Engineer: The target is ribosomal silencing factor RsfS from Ichthyocystis, with this sequence: MDDLLHQLIINTLETHKAQDVVFLDTSSFSTIFDSMIVASVGNPRHVQALGRYLVEALRKDKYQIVGVEGEGDGNWILIDAGVTIIHIMLTEVREYYAIEELWNKSPGSSRK

The starting nanobody is: EVQLVESGGGLVQAGGSLRLSCVASGINIRLKVMAWYRQPPGNERDWVATIVTKRRKYADSVKGRFTVSRDNAKNTLYLQMNSLEPEDTATYYCWDELRPIWGQGTLVTVSS

This is the structural model for those sequences.
Amino acid sequence: MDDLLHQLIINTLETHKAQDVVFLDTSSFSTIFDSMIVASVGNPRHVQALGRYLVEALRKDKYQIVGVEGEGDGNWILIDAGVTIIHIMLTEVREYYAIEELWNKSPGSSRK
Amino acid sequence: EVQLVESGGGLVQAGGSLRLSCVASGINIRLKVMAWYRQPPGNERDWVATIVTKRRKYADSVKGRFTVSRDNAKNTLYLQMNSLEPEDTATYYCWDELRPIWGQGTLVTVSS
């Protein structure tokens, strides 16, 4: 795992007032990335601003950005940083998706 | 409610082609890490392909023969399978890595 990358992402999210920042180790069942970081904020402009701040931080430190989805949406942004996937979403979208509950029931490689 | 429904499986002769579909509801597949897995009869589930942003990755056993894609307007994930071999016989599943719930899958049988 790239601890410096994770620190940069988490520090950037927390500095810009993201809520409930969660790190998920996906290396045991993911084949394309090792970790997922999930964060939420209370309004669409904040979702968009947080996405911009994180992209800027990653580029400043010369980390790879493979792609970004949902920038104009204001509900959910996905940032593909290669070994780490970052999800930024509205709090109500996150609650609807129930990510933490579903991950406790994950049937992937851990089922074996 | 989030649902992933696989279809397009069937019986095909070796060397043939099939296109599998996974229709999603309750989620926007553009904002997800989506994957195809397969379970050969009597064996464990194996990873086949992953799509996120512009990135695609394939298992070595299917490289050059299978192509994963998506149609965001139809909220549908595809797996184009060419040059099929008997070893490709399996039940195929689509999978959202953020909500790891398996569907019923679609059976592909490749005869020699």

Analyst: Every structure and outcome here is a computational prediction, judged at the binding interface, and none is measured.

Engineer: Numbering straight along each chain, with no antibody scheme, what does Arg99Leu in the binder's CDR3 do?

Analyst: It is computed to be neutral, so the starting design remains the incumbent. Arg99 rests against the target's helical residues Tyr97 and Leu102, and leucine keeps only Tyr97. Meanwhile, the backbone of binder Gly26 gains a hydrogen bond to that tyrosine, which may offset the loss.

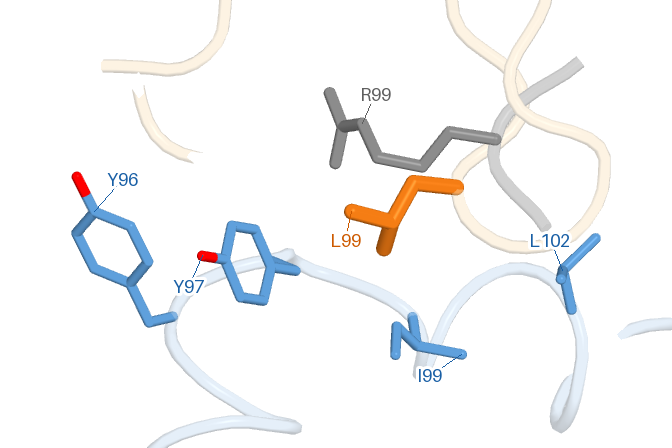
Arg99Leu is shown with the old side chain in gray, the new one in orange, and target Tyr96, Tyr97, Ile99 and Leu102 in blue. Throughout, dashed lines are the polar contacts of just the one model drawn; the discussion ignores those that don't recur across predictions.

Engineer: What about Gly26Tyr in CDR1?

Analyst: Affinity is expected to stay about the same, and the change is dropped. Glycine only grazes target Tyr96, and the much larger tyrosine does no more. Elsewhere, binder Pro100 picks up target Leu102, while binder Glu97 loses target Phe33.

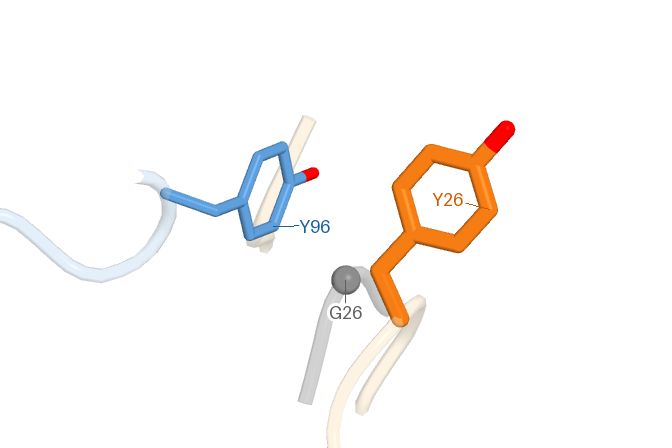
Gly26Tyr is shown beside target Tyr96.

Engineer: And Gly26Leu at the same position?

Analyst: It ties with the incumbent in silico, so glycine stays. The faint contact with target Tyr96 gives way to a hydrogen bond to target Tyr97, but this comes from the binder's backbone and needs no particular side chain. The same exchange of Pro100 and Glu97 contacts recurs in the binder.

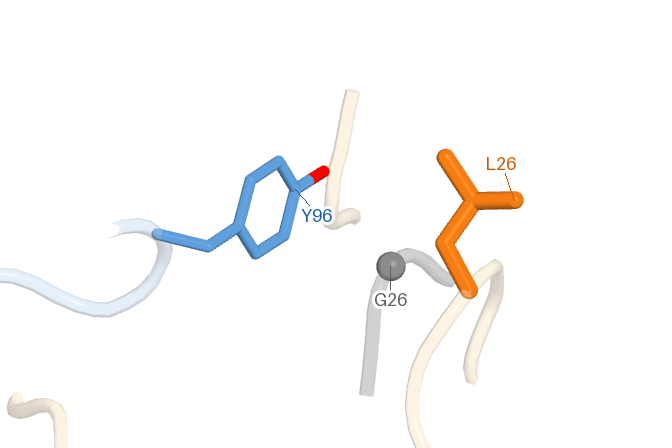
Gly26Leu appears with target Tyr96.

Engineer: How does Ile101Gln in CDR3 fare?

Analyst: The computed effect is negligible, and the incumbent stands. Both side chains lie against target Leu102. Glutamine has a polar tip, but its methylene groups can presumably supply the modest nonpolar contact that isoleucine makes.

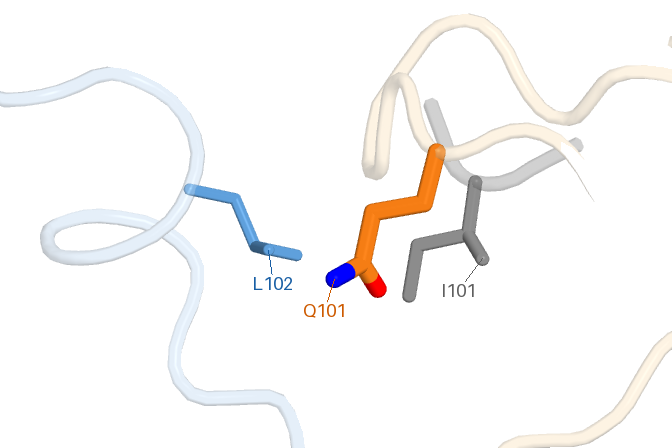
Ile101Gln is drawn next to target Leu102.

Engineer: What happens with Asp96Leu and Ile101Val together in CDR3?

Analyst: The pair is computed to be strongly unfavorable and is discarded. In the incumbent, Asp96 hydrogen-bonds to target Tyr97 and Ile101 touches target Leu102. The variant cannot be placed reliably on the target, so there are no new contacts to compare. A leucine side chain cannot make aspartate's hydrogen bond, which is a plausible cause, but neither change is seen alone.

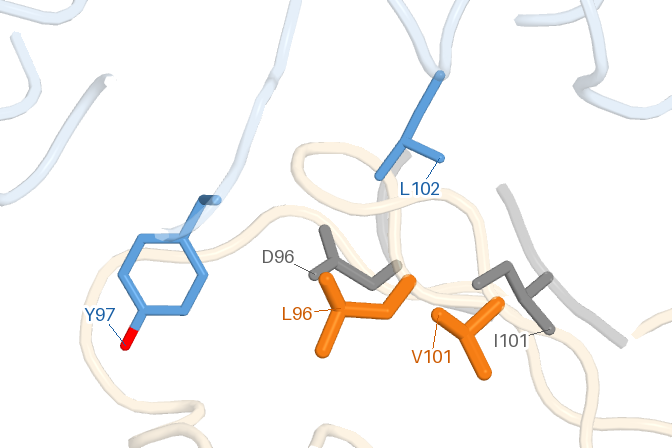
Asp96Leu and Ile101Val are shown with target Tyr97 and Leu102.

Engineer: What does Lys32Leu do in CDR1?

Analyst: It is expected to enhance affinity, and this variant becomes the incumbent. Lysine lies against target Trp76 and Tyr97, whereas leucine only brushes target Leu78, so the contacts do not explain the gain. One possibility is that removing a charge from these largely nonpolar surroundings lowers the cost of shedding water.

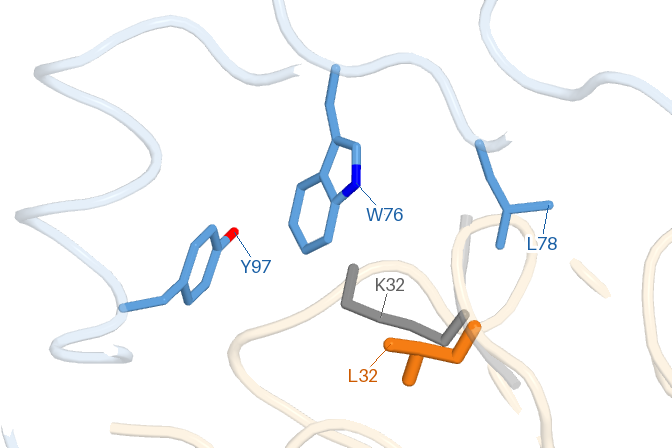
Lys32Leu appears among target Trp76, Leu78 and Tyr97.

Engineer: How about Arg30Lys in CDR1 with Val52Arg in CDR2?

Analyst: That variant underperforms in silico by a wide margin, and neither change is kept. Lys30 loses arginine's salt bridge to target Glu69. Arg52 gives up valine's contact with target Leu78 and reaches target Ile32, Asp80 and Gly82, forming a salt bridge to the aspartate and a hydrogen bond to the glycine backbone.

Binder Trp47 also loses target Thr31, and binder Arg55 its packing against target Ile32, although binder Trp95 now meets that isoleucine. The new arginine may compete for a site Arg55 already occupies, but the two changes cannot be separated.

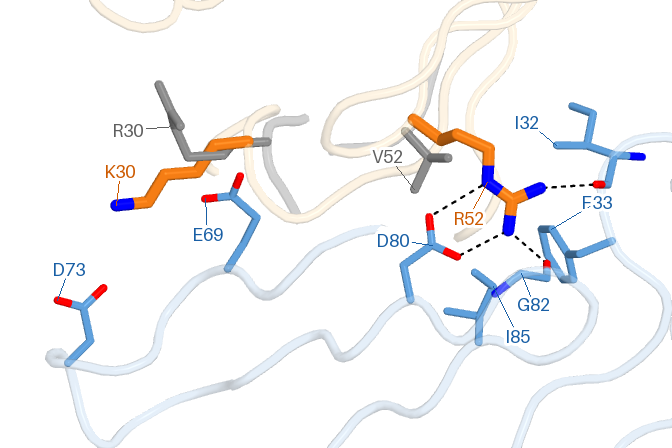
Arg30Lys and Val52Arg are drawn with target residues including Ile32, Glu69, Asp80 and Gly82.

Engineer: What comes of Gly26Ser plus Val33Tyr, both in CDR1?

Analyst: Together they are expected to reduce affinity, so the incumbent holds. Ser26 lacks the backbone hydrogen bond that Gly26 makes to target Tyr97 in the incumbent. Val33 touches target Phe33, while tyrosine also reaches target Met36, Leu78, Ile85 and His87, hydrogen-bonding to the histidine.

However, the binder shifts, and its Trp47, Val52 and Thr53 lose contacts with target Thr31, Leu78 and Gly67, respectively. The large ring may win its contacts by displacing the rest of the interface, though the serine could contribute too.

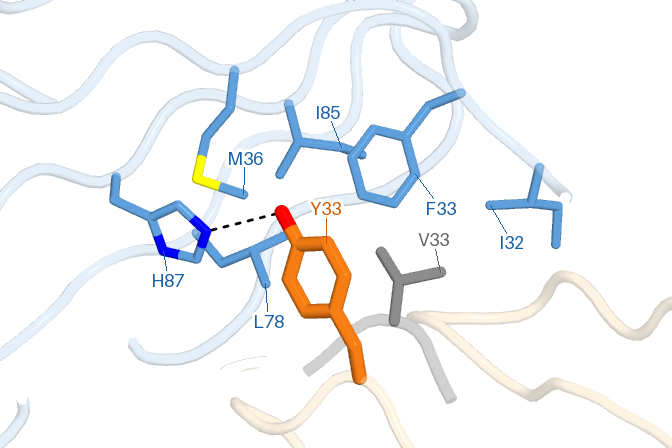
Val33Tyr is shown with target Ile32, Phe33, Met36, Leu78, Ile85 and His87.

Engineer: And Arg55Gly in CDR2 combined with Pro100Arg in CDR3?

Analyst: The combination is computed to be unfavorable and is set aside. Arg55 sits against target Ile32, Val66 and Gly82 and forms a salt bridge with target Asp80. Glycine retains only a trace of the Val66 contact. Arg100 adds a hydrogen bond to target Ser110, where proline has no consistent partner. That bond near the target's chain end may be too little to replace what is lost.

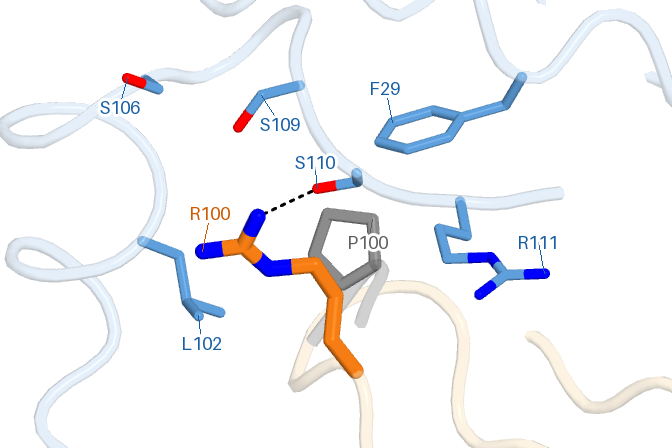
Pro100Arg appears with target residues including Leu102, Ser106 and Ser110.

Engineer: What is the effect of Leu31Phe in CDR1?

Analyst: It performs on a par with the incumbent in silico, and leucine stays. Phenylalanine preserves the contacts with target Glu69 and Trp76 and adds target Gly70. Binder Glu97 gains target Phe29, but binder Trp47 loses its hydrogen bond to target Thr31. The site seems to accept a larger hydrophobic group without rewarding it.

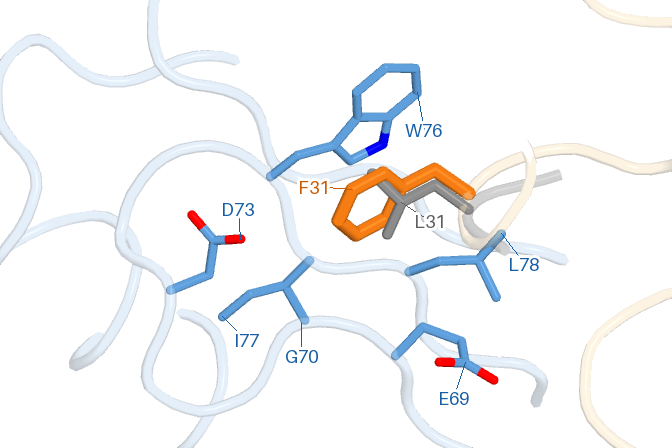
Leu31Phe is drawn with target residues including Glu69, Gly70 and Trp76.

Engineer: How does Arg55Leu in CDR2 compare?

Analyst: It is expected to reduce affinity sharply, so arginine is retained. Leucine only skims target Ile32 and Val66, and both the Gly82 contact and the Asp80 salt bridge disappear. Binder Leu98 also loses target Met36, while binder Trp95 gains target Trp103. This single change isolates position 55, and it suggests that the site needs arginine's reach and positive charge, which both leucine and glycine lack.

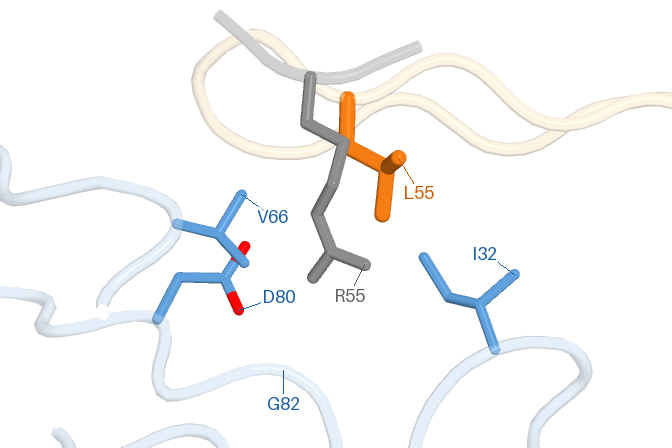
Arg55Leu is shown with target Ile32, Val66, Asp80 and Gly82.

Engineer: What about Arg56Thr in CDR2 together with Arg99Leu in CDR3?

Analyst: This variant outperforms the incumbent in silico and replaces it, so both changes join Lys32Leu. Arg56 has no stable target contact, and threonine just brushes target Ile32. Position 99 switches from target Leu102 to target Tyr97, whose ring suits a nonpolar partner.

Arg99Leu alone is neutral in the starting design, which hints at a role for Thr56. But that comparison lacks Leu32, so the credit belongs to the pair.

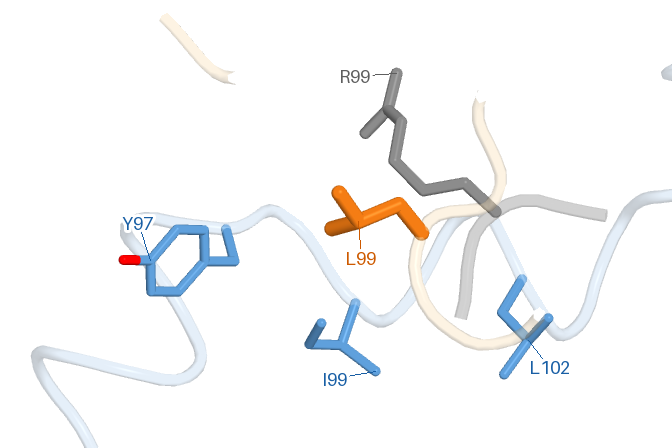
Arg99Leu appears beside target Tyr97, Ile99 and Leu102.

Engineer: What does Leu32Trp do in CDR1?

Analyst: The change is computed to be unfavorable, and Leu32 remains. Leucine lightly touches target Trp76 and Leu78, whereas tryptophan presses against target Trp76, Tyr97 and Ile99. In exchange, binder Ile27 loses target Trp76 and binder Trp95 loses target Phe29. The bulky indole may crowd its neighbors, so its extra contacts bring no net benefit.

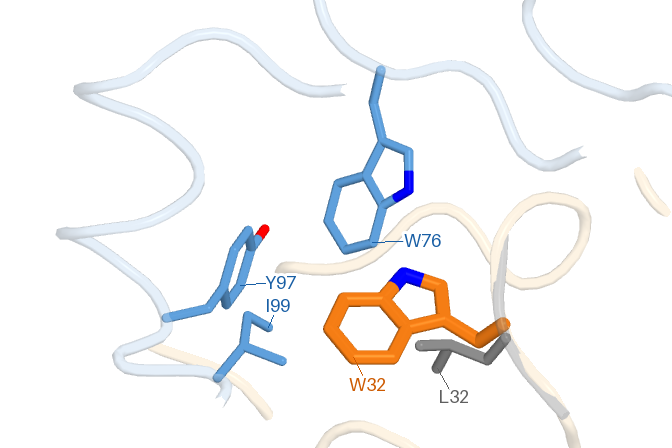
Leu32Trp is drawn with target Trp76, Tyr97 and Ile99.

Engineer: And Arg30Gly in the same loop?

Analyst: Predicted affinity is essentially unchanged, and the change is not adopted. In this incumbent, Arg30 has only glancing contact with target Glu69, Gly70 and Asp73, so there seems to be little to lose. Glycine still grazes Glu69, and binder Leu98 gains target Leu102.

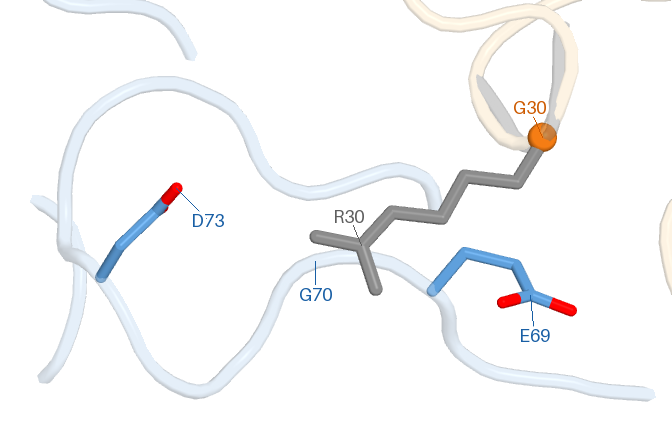
Arg30Gly is shown near target Glu69, Gly70 and Asp73.

Engineer: How do Thr53Tyr in CDR2 and Leu98Met in CDR3 do together?

Analyst: They underperform badly in silico, and both are dropped. Thr53 touches target Gly67 and hydrogen-bonds to target Asp80. Tyrosine abandons that bond and lies along the target from Val66 to Glu69. Binder Arg55 loses its hydrogen bond to the backbone of target Ile32, and the salt bridge with target Glu69 passes from binder Arg70 to Arg30.

Met98 keeps leucine's target partners, Met36, Trp76, His87 and Ile99. That points toward the tyrosine as the cause, though no variant isolates it.

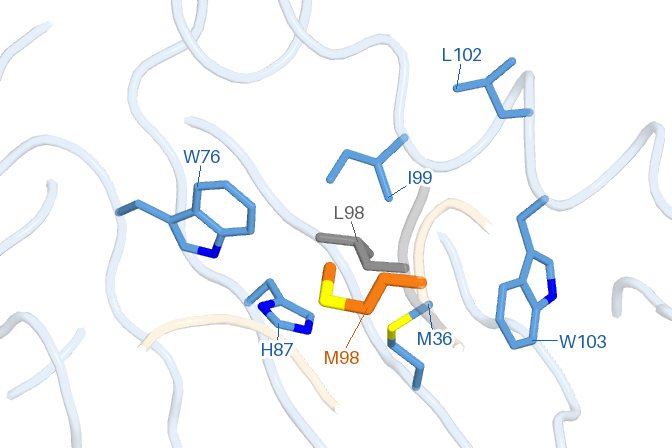
Leu98Met appears with target residues including Met36, Trp76, His87 and Ile99.

Engineer: What happens with Lys54Thr in CDR2?

Analyst: The swap is computed to make little difference, so lysine stays. Either residue makes only marginal contact with target Val66, which suggests that neither length nor charge matters much there in this incumbent.

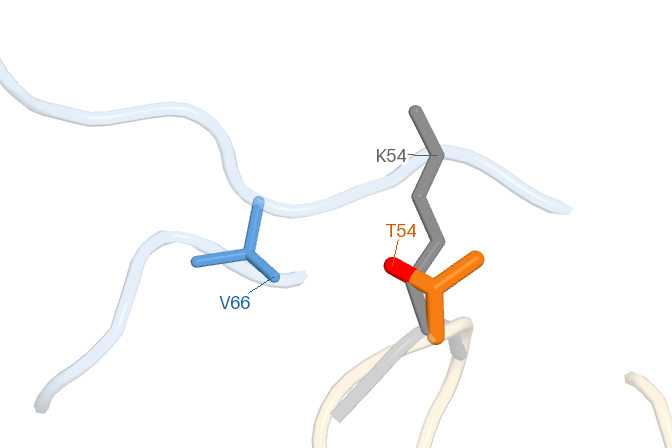
Lys54Thr is drawn beside target Val66.

Engineer: What about Val33Thr in CDR1?

Analyst: It is computed to be favorable and gives a new incumbent. Threonine is close to valine in shape, with a hydroxyl replacing a methyl, and it keeps the contact with target Phe33. Binder Lys54 settles against target Val66, while binder Trp95 loses target Phe29. No hydrogen bond from the new hydroxyl to the target appears, so the contacts leave the gain largely unexplained.

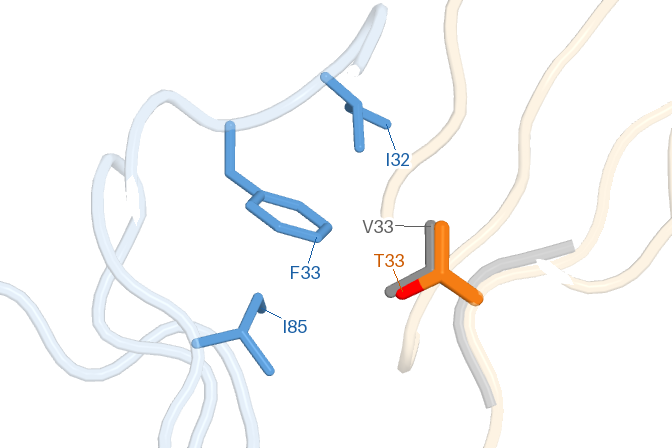
Val33Thr is shown with target Ile32, Phe33 and Ile85.

Engineer: Which design is best overall?

Analyst: The one carrying Lys32Leu, Val33Thr, Arg56Thr and Arg99Leu. It far outperforms the starting design in silico, and its interface is predicted with confidence.

Its sequence is: EVQLVESGGGLVQAGGSLRLSCVASGINIRLLTMAWYRQPPGNERDWVATIVTKRTKYADSVKGRFTVSRDNAKNTLYLQMNSLEPEDTATYYCWDELLPIWGQGTLVTVSS

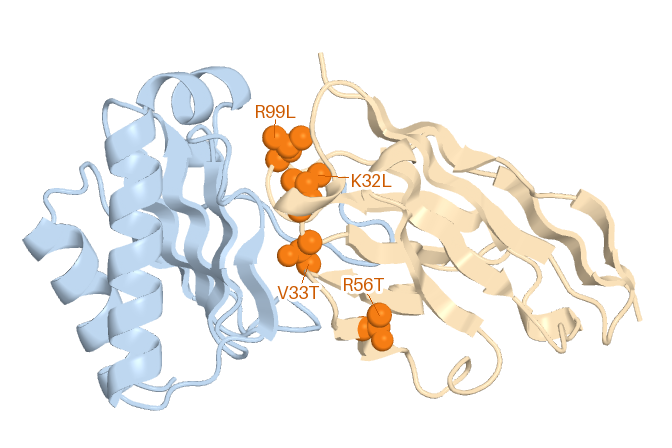
The whole final complex shows the target in pale blue and the binder in pale orange, with side chains that differ from the start as orange spheres.

Engineer: What does this target want from a binder?

Analyst: The predictions favor a polar anchor in CDR2. The clearest case is a long, positive side chain at binder position 55, where arginine pairs with target Asp80 and hydrogen-bonds to the backbone of target Ile32 and Gly82. The small hydroxyl-bearing Thr53 of the binder also bonds to Asp80. Around them, binder Trp47, Thr50 and Lys57 hydrogen-bond to target Thr31, and binder Arg30 and Arg70 pair with target Glu69, although Arg30 appears dispensable.

On the nonpolar surface, they favor medium-sized aliphatic side chains. Binder Leu98 sits among target Met36, Trp76, His87 and Ile99, while binder Ile27, Leu31 and Leu99 between them cover target Trp76 and Tyr97. Leucine is preferred to lysine or tryptophan at binder position 32, and compact threonine does best at position 33, against target Phe33.

The predictions argue against replacing Arg55 or putting a bulky ring at binder position 32. With less certainty, because these changes come in pairs, they also disfavor large residues at binder positions 33, 52 and 53 and the loss of binder Asp96. Across these variants, a side chain that preserves its neighbors' interactions tends to be favored over one that adds contacts at their expense.